Student: The target is a DUF222 domain-containing protein from an unclassified Pseudonocardia.

Target sequence: MSTTHTAHQHDDRLPVTERVLAALDELTEQFSTIAAEAPDSNTAHALRADRLATICARRVAWWNLLLTRRHRDGLSRLFVRAVIHAAGQEQDRARFWRDAAADWRARAERRPTSDVAGAMSNHHDLGIAS

Starting minibinder: MSEKTWEGIFAVTRALLRMHIEGNNDPKDYAKAIEEVSEKYGALNYPGFRKFVEDLLEIVEEEAEELEEEQ

Predicted structure:
Amino acid sequence: MSTTHTAHQHDDRLPVTERVLAALDELTEQFSTIAAEAPDSNTAHALRADRLATICARRVAWWNLLLTRRHRDGLSRLFVRAVIHAAGQEQDRARFWRDAAADWRARAERRPTSDVAGAMSNHHDLGIAS
Amino acid sequence: MSEKTWEGIFAVTRALLRMHIEGNNDPKDYAKAIEEVSEKYGALNYPGFRKFVEDLLEIVEEEAEELEEEQ
């Protein structure tokens, strides 16, 4: 019971760098949890991949915040170079999972449920002329 | 695939930023941390990670030389 006057007022004053790293660590835990799911359908695989891509994109935004604030936070060339690489790899991860989601979604469309005739009938009802 | 490279880049970058937060600005300590985390992670067999480490160590060496010139 020592939480009443402890560092909570001063914790909000932590360097932006520390707050960014904490956010990235939290998103890494979320990534690990979702990555460990065992999807049981093409659609479930696509949803998992989309959620992973979204997490990576949020991590990119946090990396970019460090780059935007690099002068205020006193980040020398060494740190800027490291963060640029980390952000670039995160962008590549986001792209990978986005592409994976699209692939799984395409597989789901090629292997519809047992109601294939209904899906094709609905397609005809929409009057798609090509 | 590139997950090992990403994990390594994040680990090294996190360690360096932690040192920055703690006020450690000695290039020799940066080089040591880069090498220790890289070895612990075990990803130096991945060419992308190796290049990242080499690029950082080159910068550290340049910064160390600049400090000696100022003395």

All structures and effects on binding here are computed, reflecting how a structure prediction model judges the interface, and none is measured.

What does F10L do?

Tutor: Phe10, in the binder's first helix, rests against target Leu24 and Trp63. The change is predicted to be severely damaging. Leucine reaches only Trp63, and binder Leu17 loses target Thr17. The smaller side chain probably cannot span the surface that the ring covers.

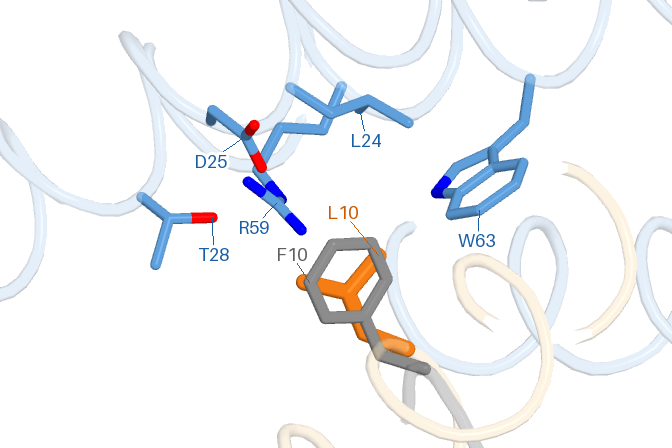
F10L beside target Leu24 and Trp63, with the old side chain gray, the new one orange and target residues blue. Dashes in these pictures mark polar contacts in a single prediction; a bond that most other predictions lack is treated as absent in the text.

Student: What about I21T, further along that helix?

Tutor: Ile21 touches target Thr17, Glu18 and Leu21. Threonine is predicted to be damaging, so the starting design remains the reference. It keeps Glu18 and hydrogen-bonds to Thr17, which apparently does not repay the lost nonpolar contact with Leu21.

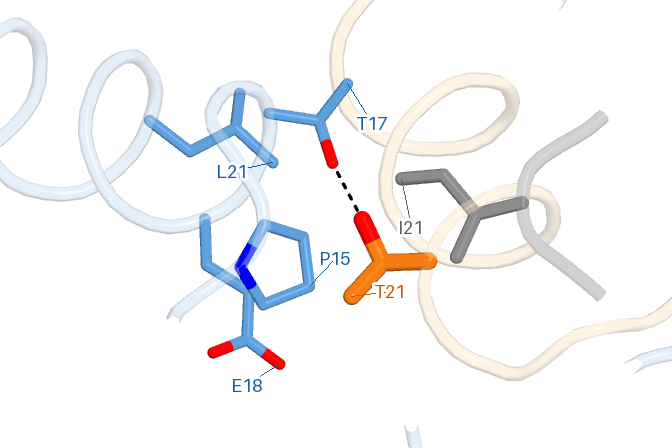
I21T with target Thr17, Glu18 and Leu21.

Student: And E3P, R18Q and L56I together?

Tutor: Binder Glu3 has no stable contact, Arg18 forms a salt bridge with target Glu18, and Leu56, in the third helix, meets target Leu78, Arg81 and Ala82. The combination is predicted to be damaging and is dropped. Ile56 keeps those partners, but Gln18 only grazes target Leu21, and binder His20 loses its hydrogen bond to the target's Asp73 backbone. The missing salt bridge or a proline in the first helix could be responsible, but their effects cannot be separated.

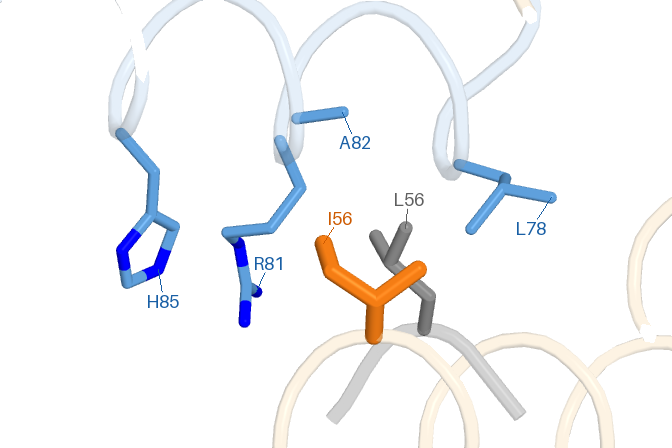
L56I with target Leu78, Arg81 and Ala82.

Student: How does L56Q fare alone?

Tutor: Replacing that same leucine, against target Leu78, Arg81 and Ala82, is predicted to be tolerated, and the reference stays. Gln56 keeps only Ala82. Elsewhere some contacts vanish, while binder Glu3 and Trp6 gain hydrogen bonds to target Trp97 and the Gln89 backbone, perhaps offsetting the losses.

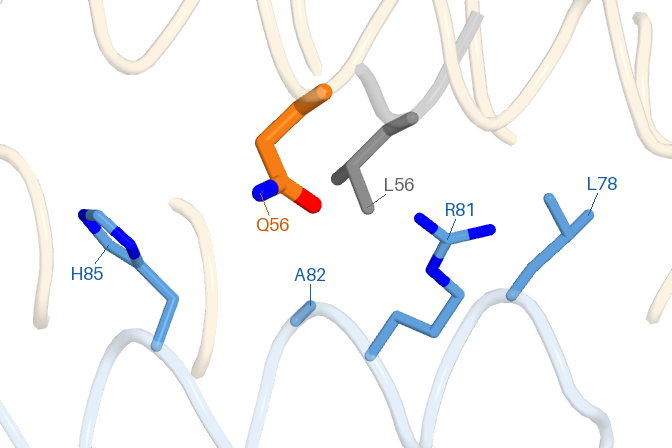
L56Q with target Leu78, Arg81 and Ala82.

Student: What happens with Y30L, in the second helix?

Tutor: Tyr30 lies against target Leu78 and Phe79. This change is predicted to be advantageous and enters the reference. Leu30 touches only Leu78, and the binder loses its polar links to target Glu18 and Asp73. However, binder Trp6 gains target Phe96 and a hydrogen bond to Gln89, while His20 trades target Phe79 for Thr17. A smaller residue may let the first helix settle differently.

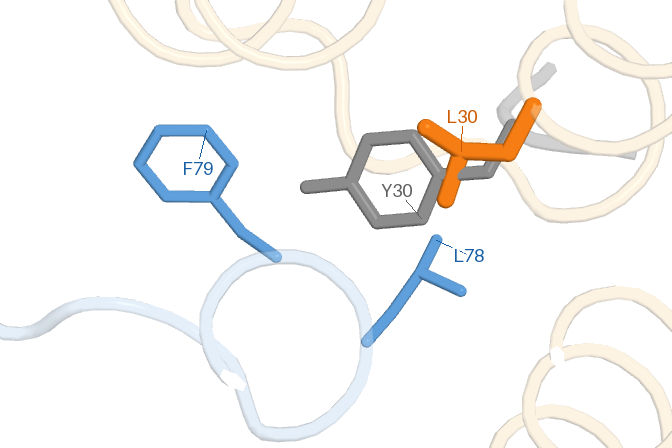
Y30L with target Leu78 and Phe79.

Student: And L17F on that new reference?

Tutor: Leu17, in the first helix, sits among target Thr17, Leu21, Leu66 and Phe79. Phenylalanine is predicted to be damaging, so leucine stays. The ring adds target Val20 and Trp63, but binder Phe10 loses target Leu24 and Arg59. The extra bulk seems to gain contacts at a neighbor's expense.

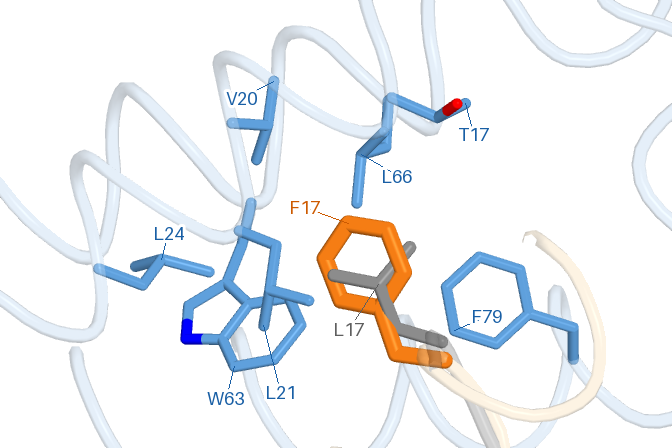
L17F among target Val20, Leu21, Trp63, Leu66 and Phe79.

Student: What about T13Y, one turn away?

Tutor: Thr13 nestles among target Trp63, Ala82, Val83 and Ala86, hydrogen-bonding to the Ala82 backbone. Tyrosine is predicted to be severely damaging and is discarded. The binder cannot be placed reliably, so there are no new contacts to interpret. Most likely the site is too tight for a ring.

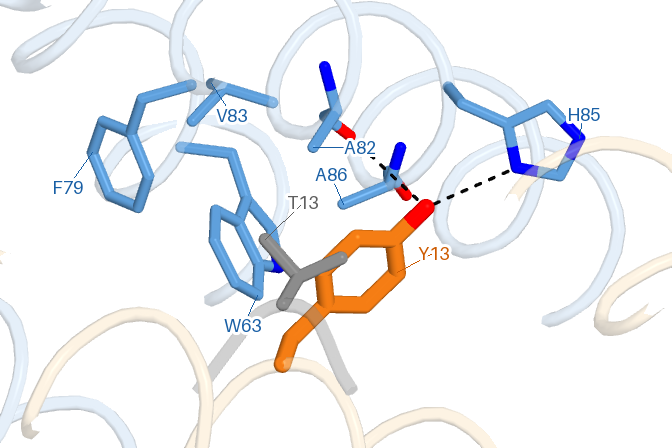
T13Y with target Trp63, Ala82, Val83 and Ala86.

Student: How does I9M compare with the reference?

Tutor: Ile9, also in the first helix, contacts target His85, Ala86 and Gln89. Methionine is predicted to be tolerated but is not adopted. It retains only Gln89, suggesting that the precise fit matters less here.

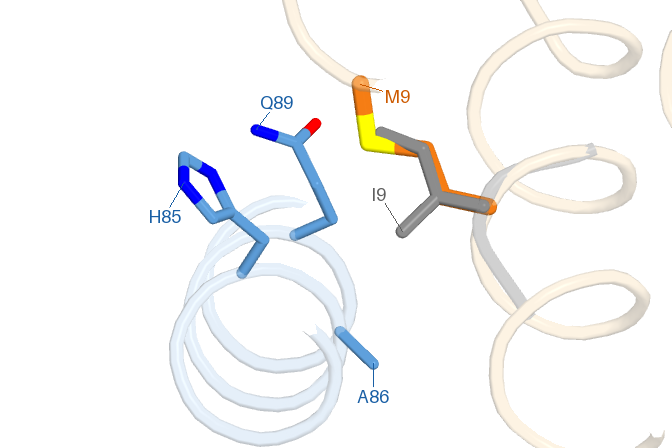
I9M with target His85, Ala86 and Gln89.

Student: What does F49L do?

Tutor: Phe49, in the third helix, makes no lasting contact with the target. The change is predicted to be advantageous and is carried forward. Leu49 makes none either, yet the first helix shifts its contacts: Glu3 reaches target Phe31, Trp6 bonds to the target's Gln89 backbone, Phe10 trades target Leu24 and Arg59 for Ala86, and Thr13 loses its hydrogen bond. Repacking within the binder is plausible, but the contacts do not clearly explain the gain.

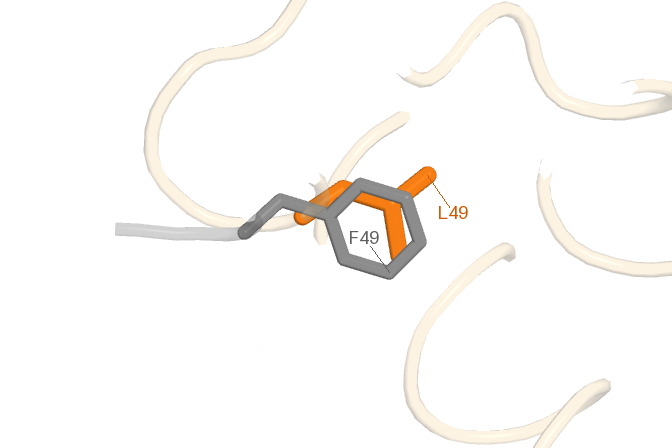
F49L, with no target residue near enough to draw.

Student: And E63Q, later in the third helix?

Tutor: Glu63 forms a salt bridge with target Arg77. Glutamine is predicted to be tolerated, leaving the reference unchanged. It merely brushes target Ser76, Arg77 and Leu78, so this charge pair appears dispensable.

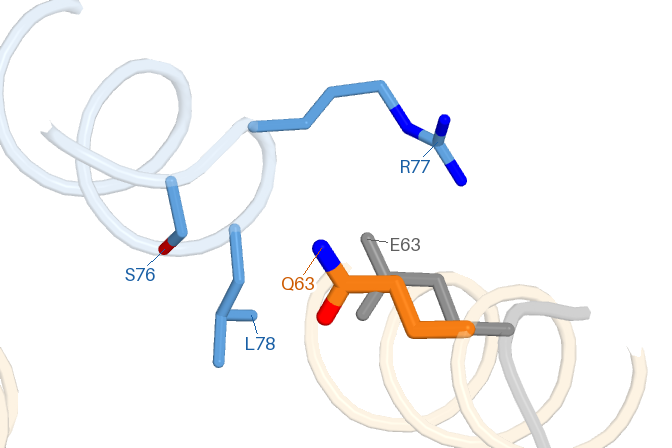
E63Q with target Ser76, Arg77 and Leu78.

Student: What about nearby I59Y?

Tutor: Ile59 leans on target Leu78 and Arg81. This change is also predicted to be tolerated and is not kept. Tyr59 holds only Arg81, and the salt bridge to target Arg77 passes from binder Glu62 to Glu66. This region seems able to rearrange at little cost.

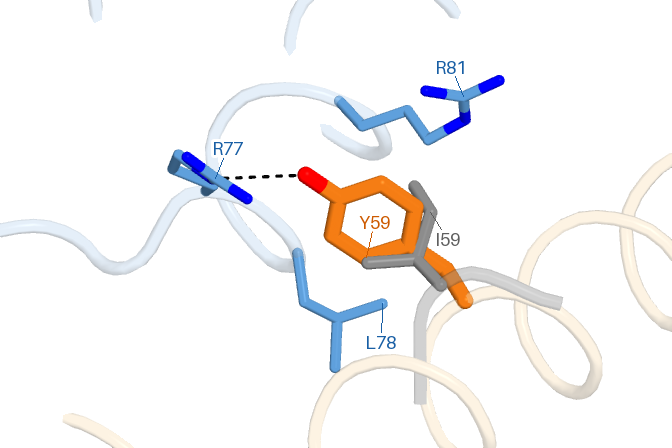
I59Y with target Arg77, Leu78 and Arg81.

Student: How does the round with T13K go?

Tutor: Thr13 is still surrounded by target Trp63, Ala82, Val83 and Ala86. Lysine is predicted to be severely damaging, and threonine stays. Lys13 keeps only Trp63 and Ala86, while binder Ile9 loses target His85 and Ala86. Taken with tyrosine, this suggests a size limit, with burial of a charge possibly adding to the cost.

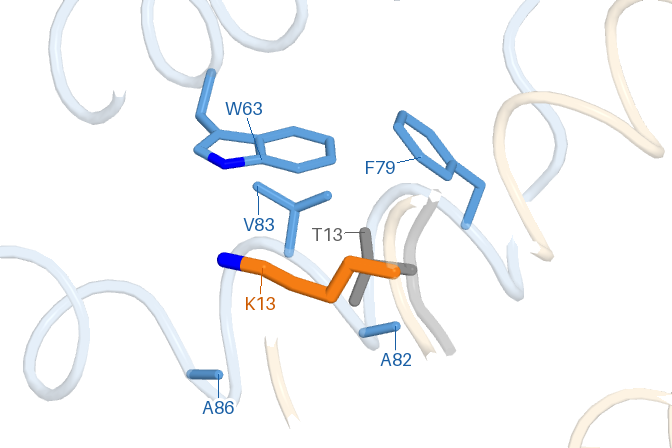
T13K with target Trp63, Ala82, Val83 and Ala86.

Student: And F52L, E63L and E66D, all in the third helix?

Tutor: Phe52 covers target Ala82 and His85, Glu63 pairs with target Arg77, and Glu66 just skims that arginine. Together the changes are predicted to be damaging, and none is kept. Leu52 retains only His85, Leu63 grazes target Leu78, and Asp66 has no stable partner. Binder Leu16 also loses target Phe79. Since E63Q gives up the same salt bridge at no evident cost, the missing ring is a reasonable suspect, though no variant isolates it.

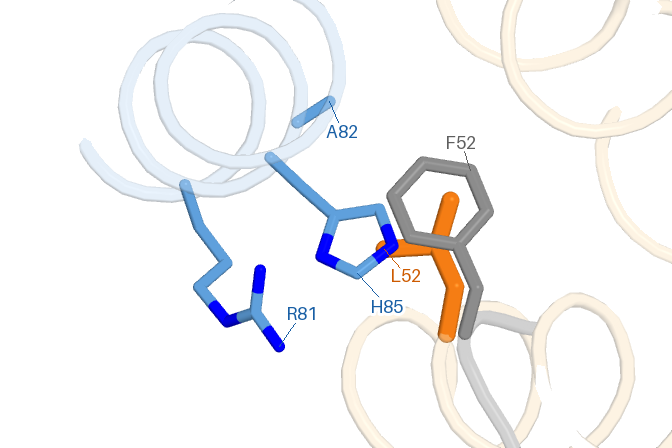
F52L with target Arg81, Ala82 and His85.

Student: What happens with L56E?

Tutor: In the current reference, Leu56 touches target Leu78 and Ala82. Glutamate is predicted to be severely damaging and is rejected. It keeps only Ala82, but so does the tolerated glutamine, so lost packing alone is a poor explanation. A negative charge against a nonpolar patch is the likelier problem, although the two rounds use different references.

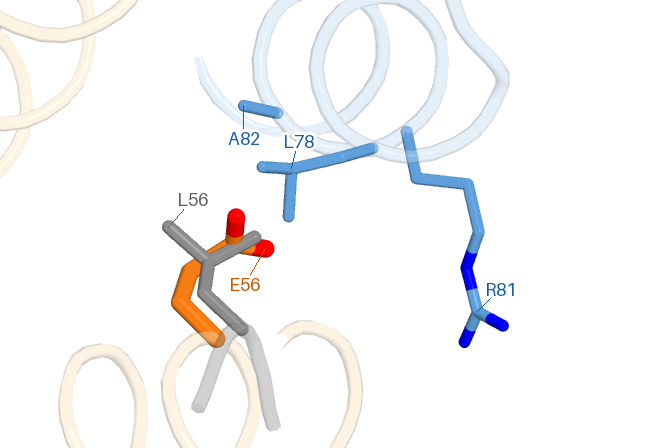
L56E with target Leu78, Arg81 and Ala82.

Student: What about M1P, E7D and E35L together?

Tutor: Met1, at the binder's tip, brushes target Gln89, and Glu7, in the first helix, just reaches target Arg93. Glu35, in the second helix, has no stable target contact. The set is predicted to be advantageous and becomes the reference. Asp7 forms a salt bridge with Arg93, while Pro1 and Leu35 add no contacts. Binder Phe10 returns to target Leu24 and Arg59, leaving Ala86 and Gln89, and Glu3 leaves target Phe31. The new bridge may help, but the credit belongs to the set.

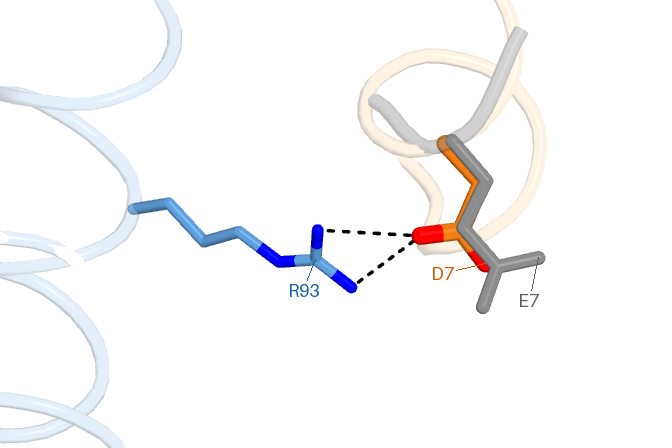
E7D with target Arg93.

Student: And R14L?

Tutor: Arg14, in the first helix, lies along target Leu21 and forms a salt bridge with Asp25. Leucine is predicted to be tolerated, and the reference stands. It touches target Leu21 and Leu24 while binder Arg18 takes over the bridge to Asp25, which probably cushions the change.

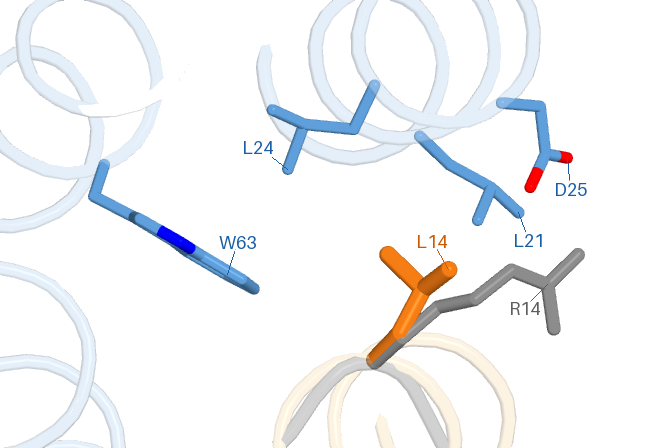
R14L with target Leu21, Leu24 and Asp25.

Student: Which design is best overall, and what does this target want?

Tutor: The best carries M1P, E7D, Y30L, E35L and F49L. It is predicted to be far better than the start, with a confidently modelled interface.

Final sequence: PSEKTWDGIFAVTRALLRMHIEGNNDPKDLAKAILEVSEKYGALNYPGLRKFVEDLLEIVEEEAEELEEEQ

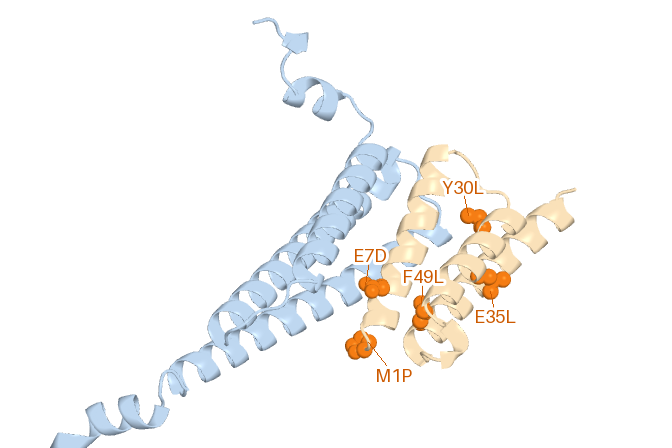
The final complex, with the target pale blue, the binder pale orange and side chains that differ from the start as orange spheres.

Tutor: The predictions favor a first helix whose side chains closely match the target's nonpolar surface. That means an aromatic Phe10 against target Leu24 and Trp63, a small Thr13 beside target Ala82 and Ala86, and aliphatic Leu17 and Ile21 around target Leu21. In the final model, binder Trp6 engages target Gln89, Arg93 and Phe96, with Glu3 and Asp7 pairing with Arg93. From the third helix, Phe52 and an uncharged residue at 56 cover target Ala82. Leucine is preferred to the original aromatic residues at binder positions 30 and 49, while 9, 14, 59 and 63 each accept the substitute tried alone.

The predictions argue against large residues at 13, a ring at 17, shrinking 10, a small polar residue at 21 and negative charge at 56.